# Reading a nanobody interface with a DUF3764 protein

The target is a DUF3764 domain-containing protein from Rhodobacterales. Every structure and binding outcome here comes from computer prediction rather than measurement.

Target sequence: MKTQVMTFNISNTFEEWVESFDSHRELQAAAGMMPLFRGPHEDDPQKVCVVIQVEDDAKLAAFMAENEASILESGHLLHTTESNTYL

Starting nanobody: QVQLQESGGGLVQAGGSLRLSCAASGNLDGILIIGWYRQAPGKEREFVAGIAEGVTEYADSVKGRFTISRDNAKNTVYLQMNSLKPEDTAVYYCAALNLLTGERYWGQGTQVTVSS

Residues are numbered sequentially along each chain, with no antibody numbering scheme. The starting nanobody rests its CDR1 on target Met64, Leu78 and His79, while CDR2 meets Glu68, Leu72 and the stretch from Leu77 to His79. CDR3 spans the target helix bearing Asp57 and Leu60 and the strand bearing Glu82 and Ser83. Framework Tyr37 and Phe47 also reach target His79.

Each trial mutates the incumbent, the best nanobody so far, and is judged against it.

## Trial 1: p.Gly102Pro

Binder Gly102, in CDR3, only grazes target Ser83. What does a rigid proline do here?

Predicted affinity falls. Pro102 brushes target Ser83 and Asn84, while binder Leu97 loses target Thr81 and binder Arg104 loses its hydrogen bond to the target's His79 backbone. Proline's restricted backbone probably shifts the loop.

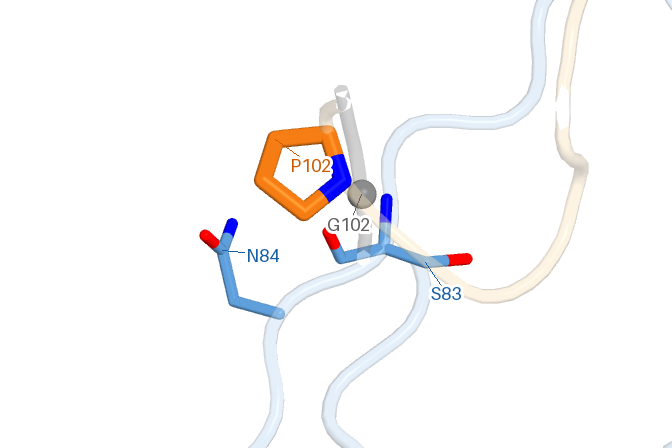
p.Gly102Pro near target Ser83 and Asn84, with the old side chain gray, the new one orange and target residues blue. In every panel, a dashed line is a polar contact in that particular model; the text counts only contacts that most of the models share.

## Trial 2: p.Val55Arg

Binder Val55, in CDR2, lies against target Glu68 and Leu72. How does a long, positive side chain compare?

It makes a poorer predicted binder. Arg55 hydrogen-bonds to the backbone of target Leu72 and His76, but binder Gly54 loses its bond to target Glu68. Accommodating arginine may unsettle CDR2.

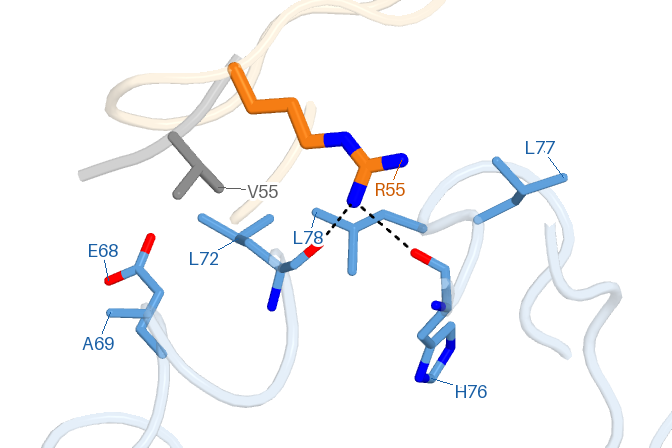
p.Val55Arg near target Glu68, Leu72 and His76.

## Trial 3: p.Gly30Phe + p.Val55Thr

Binder Gly30, in CDR1, has no lasting contact, and Val55 still touches target Glu68 and Leu72. What follows from adding a ring at one and a hydroxyl at the other?

Computed binding goes up, and this pair becomes the incumbent. Phe30 settles against target Asp57 and Ala61, while Thr55 keeps Leu72. The ring plausibly buries more helix surface, though this trial cannot apportion the credit.

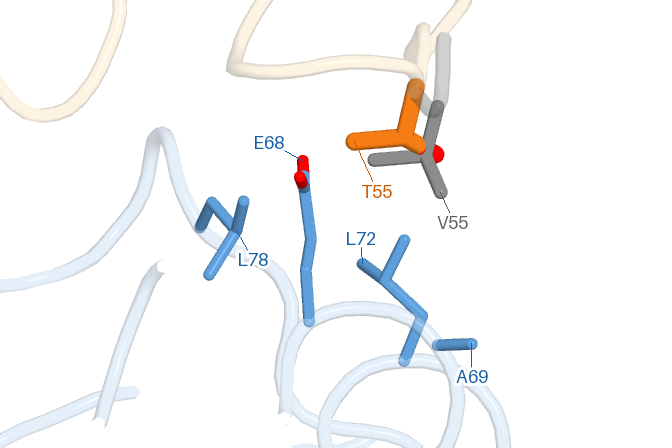
p.Val55Thr near target Glu68, Leu72 and Leu78.

## Trial 4: p.Ala52Asp + p.Leu100Val

Binder Ala52 skims target Glu68 and Leu78. Leu100 contacts target Asp57 and bonds through its backbone to Thr85. How do an acid and a shorter branch fare?

Predicted affinity falls sharply, and no reliable pose emerges. Asp52 might repel target Glu68, or valine might leave a gap.

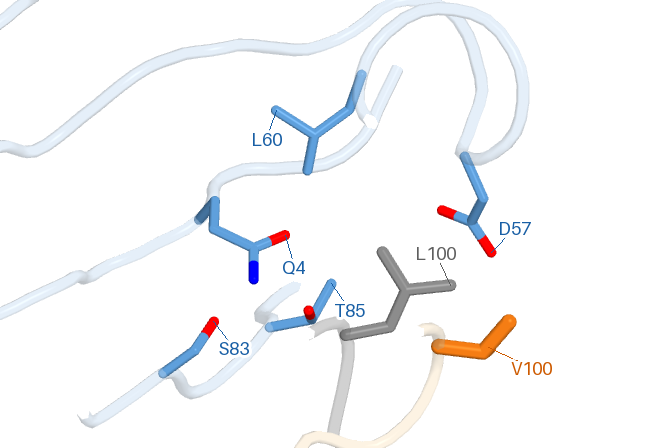
p.Leu100Val laid onto the incumbent's pose, near target Asp57, Leu60 and Thr85.

## Trial 5: p.Ile33Leu + p.Glu57Tyr

Binder Ile33 sits on target Leu78 and His79. Binder Glu57 touches target Leu77 and Leu78, and hydrogen-bonds to the Leu78 and His79 backbone and the His79 side chain. What happens with an isomer and an aromatic?

The variant is far inferior by the score and cannot be placed with confidence. Tyrosine probably cannot reproduce the carboxylate's bonding, although Leu33 may contribute.

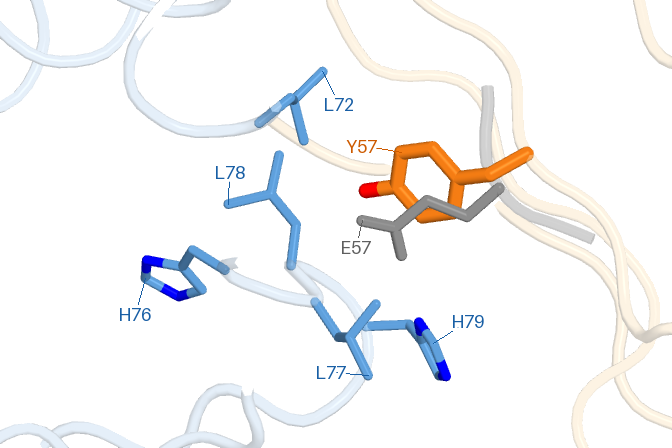
p.Glu57Tyr near target Leu77, Leu78 and His79.

## Trial 6: p.Thr55His

Binder Thr55 rests on target Leu72. Does an imidazole ring change matters?

Computed binding stays about level, and threonine remains. His55 touches target Leu78 as well as Leu72, so extra contact need not bring a gain.

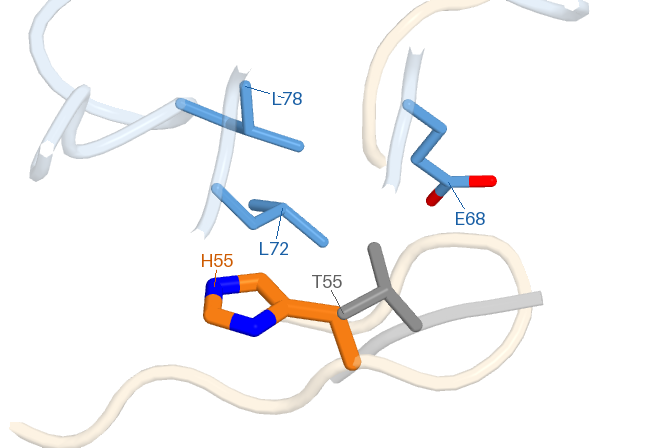
p.Thr55His near target Glu68, Leu72 and Leu78.

## Trial 7: p.Phe30His + p.Glu57Phe

Binder Phe30 covers target Asp57 and Ala61, while binder Glu57 bonds to target Leu78 and His79. What if the first becomes more polar and the second nonpolar?

The result is a much poorer predicted binder with no dependable pose. Phenylalanine cannot make glutamate's side-chain hydrogen bonds, and histidine may cover the helix less well.

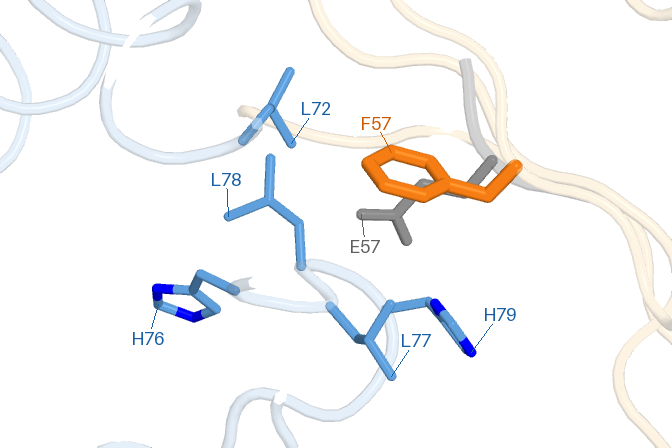
p.Glu57Phe near target Leu77, Leu78 and His79.

## Trial 8: p.Glu57Leu + p.Leu97Asn

Binder Glu57 holds the target's Leu77 to His79 stretch, and Leu97 leans on target Thr81. Which way does exchanging their polar and nonpolar characters go?

Computed binding goes down steeply, leaving the pose uncertain. Leu57 may strand the target's backbone groups without a partner, and Asn97 may weaken packing.

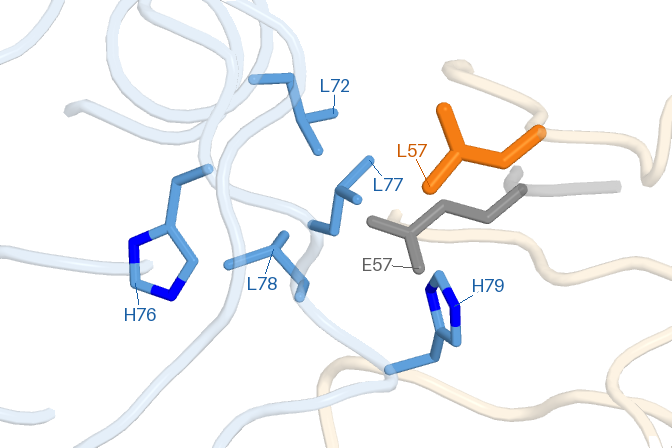
p.Glu57Leu near target Leu77, Leu78 and His79.

## Trial 9: p.Leu99Pro

Binder Leu99 nestles against target Leu60 and Met64, and its backbone bonds to Gln4 and Ser83. What does proline make of this position?

Predicted affinity falls heavily, with no convincing placement. Proline has less reach, lacks an amide hydrogen and constrains the loop, so both packing and backbone bonding probably suffer.

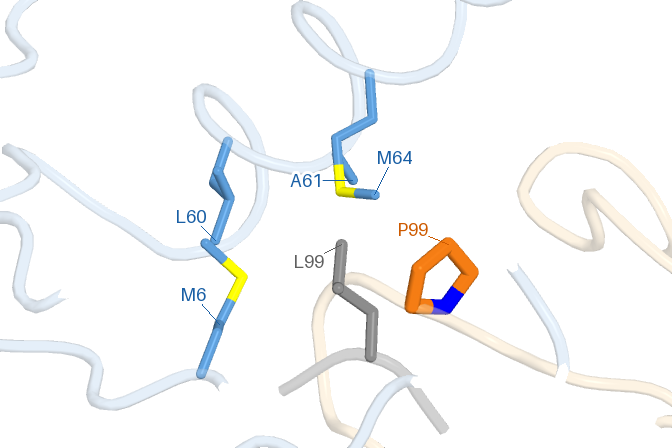
p.Leu99Pro near target Met6, Leu60 and Met64.

## Trial 10: p.Asn98His + p.Thr101Ser

Binder Asn98 has no persistent contact, and Thr101 merely brushes target Ser83 and Asn84. Do such peripheral CDR3 mutations matter?

The pair is superior by the score and is carried forward. Neither residue gains a contact, but binder Phe30 adds target Ala58, and binder Leu99 adds target Ala61 while losing its bond to Gln4. The contacts offer no clear explanation, though the loop may have reseated.

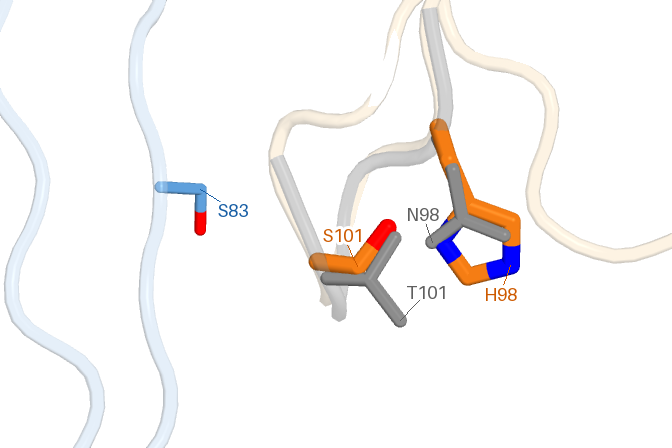
p.Asn98His + p.Thr101Ser near target Ser83.

## Trial 11: p.Ile33Leu + p.Arg104Leu

Binder Ile33 lies on target Leu78 and His79, and Arg104 hydrogen-bonds to the His79 backbone. How does leucine serve at both?

Computed binding goes down a long way. Leu33 retains both partners, whereas Leu104 has no stable contact. That makes the lost arginine the likelier cause, although neither mutation is tested alone.

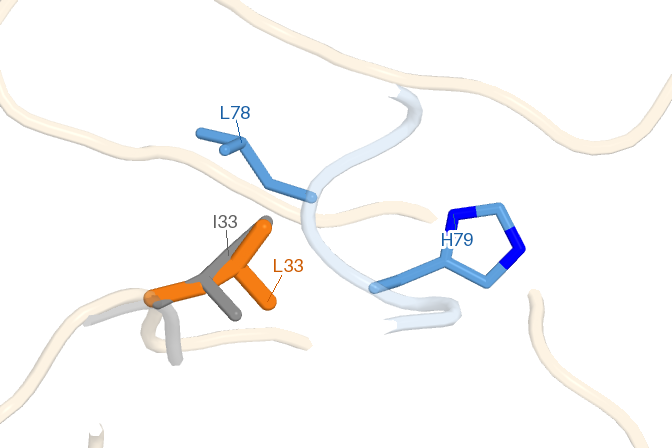
p.Ile33Leu near target Leu78 and His79.

## Trial 12: p.Ala52Phe + p.Leu100Ser

Binder Ala52 scarcely meets target Glu68 and Leu78. Leu100 touches target Asp57, and its backbone now bonds to Gln4, Ser83 and Thr85. What comes of enlarging one and shrinking the other?

This is a much poorer predicted binder. Phe52 packs against target Ala65, Glu68 and Leu78, but binder Glu53 loses its bond to Glu68. Ser100 gives up the bonds to target Ser83 and Thr85. Crowding in CDR2 and loosening in CDR3 are both plausible.

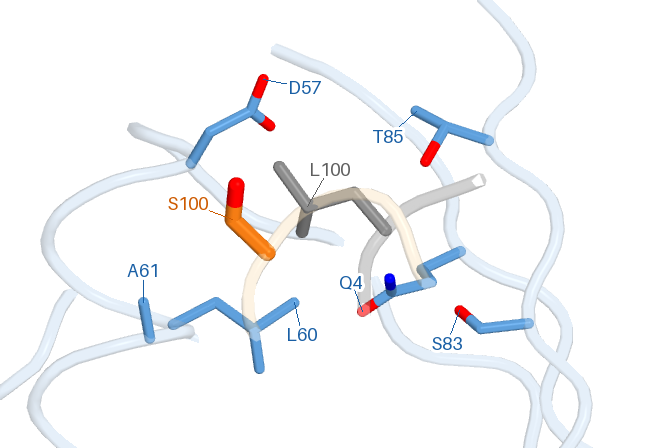
p.Leu100Ser near target Gln4, Asp57, Ser83 and Thr85.

## Trial 13: p.Phe30Val + p.Glu57Leu

Binder Phe30 spans target Asp57, Ala58 and Ala61, and binder Glu57 retains its bonds to target Leu78 and His79. How do aliphatic replacements perform?

They are far inferior by the score, and the pose is unresolved. Lost helix coverage, lost hydrogen bonds or both could be responsible.

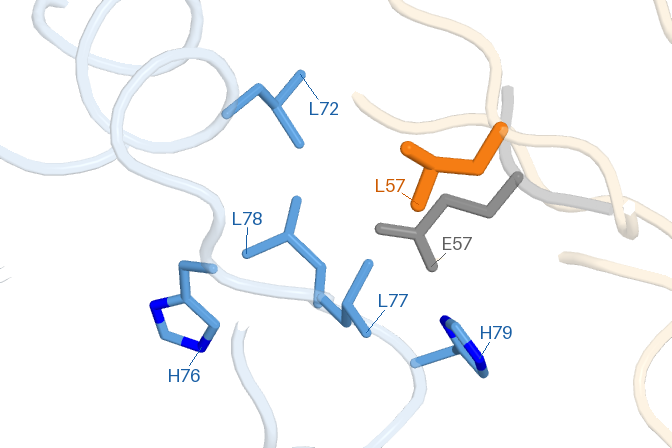
p.Glu57Leu near target Leu72, Leu78 and His79.

## Trial 14: p.Phe30Val

With binder Glu57 intact, what does valine do in Phe30's place against target Asp57, Ala58 and Ala61?

Predicted affinity falls markedly. Val30 makes no sustained contact, and binder Gly102 loses a backbone bond with target Ser83. Valine appears too short to reach the helix, and this mutation alone could account for the previous result.

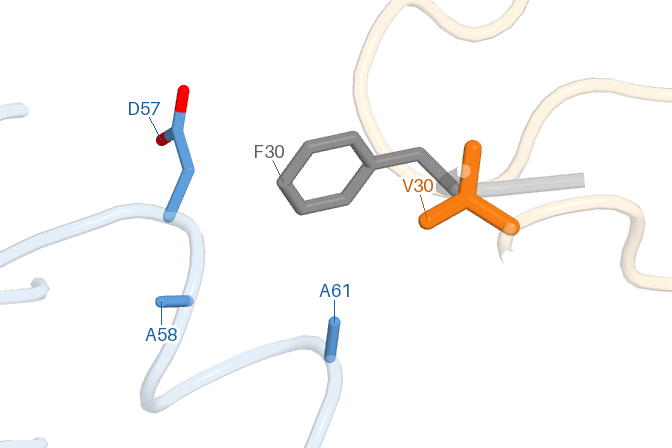
p.Phe30Val near target Asp57, Ala58 and Ala61.

## Trial 15: p.Leu100Ile

Binder Leu100 meets target Asp57 and bonds to Gln4, Ser83 and Thr85. Does moving its branch point make a difference?

It yields a better predicted binder, which becomes the incumbent. Ile100 keeps those contacts and adds target Leu60. Its shape probably fits the helix better, and beta-branching may favor an extended backbone beside the target strand.

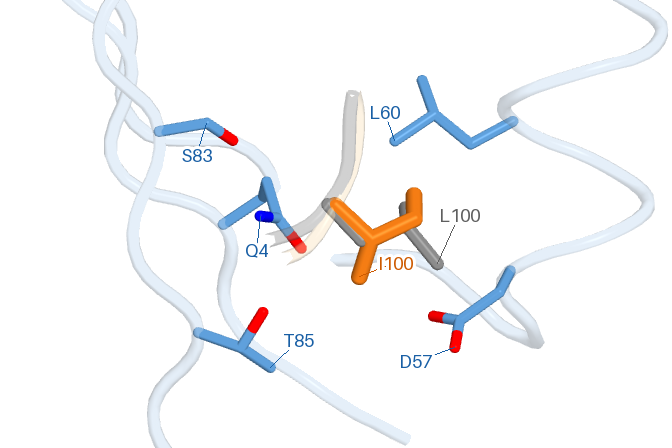
p.Leu100Ile near target Gln4, Asp57, Leu60, Ser83 and Thr85.

## Trial 16: p.Ile100Val + p.Arg104Pro

Binder Ile100 bridges the target's helix and strands. Arg104 bonds to the target's His79 backbone and here forms a salt bridge with Glu82. What is the effect of valine and proline?

Computed binding goes down sharply. Val100 loses target Leu60 and the bonds to Gln4 and Ser83, while Pro104 has no consistent contact. Either loss could loosen CDR3.

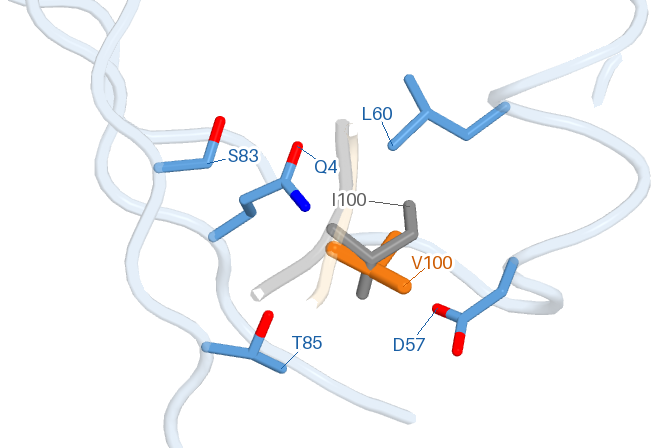
p.Ile100Val near target Asp57, Leu60 and Thr85.

## The resulting design

The overall best comes from trial 15 and carries p.Gly30Phe + p.Val55Thr + p.Asn98His + p.Leu100Ile + p.Thr101Ser. It is a far better predicted binder than the start, with a confidently modelled interface.

Final nanobody: QVQLQESGGGLVQAGGSLRLSCAASGNLDFILIIGWYRQAPGKEREFVAGIAEGTTEYADSVKGRFTISRDNAKNTVYLQMNSLKPEDTAVYYCAALHLISGERYWGQGTQVTVSS

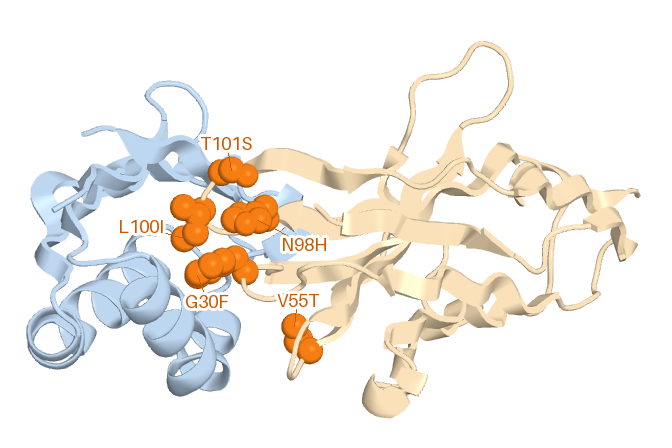
The final complex, with the target pale blue, the binder pale orange and side chains that differ from the start as orange spheres.

## What this target wants

Along the target helix from Asp57 to Met64, the predictions favor substantial hydrophobic side chains on the binder: phenylalanine at 30, leucine at 99 and isoleucine at 100. They also favor a CDR3 backbone able to hydrogen-bond with target Gln4, Ser83 and Thr85.

Around target Leu78, His79 and Glu82, they favor keeping binder Glu57 and Arg104 as polar anchors, with Ile33 packing alongside. Every variant replacing these fares much worse, although each carries a second mutation. The same caveat applies to keeping a small alanine at binder position 52.

Binder position 55 accepts threonine or histidine. The predictions disfavor arginine there, valine at 30, and proline at 99 or 102.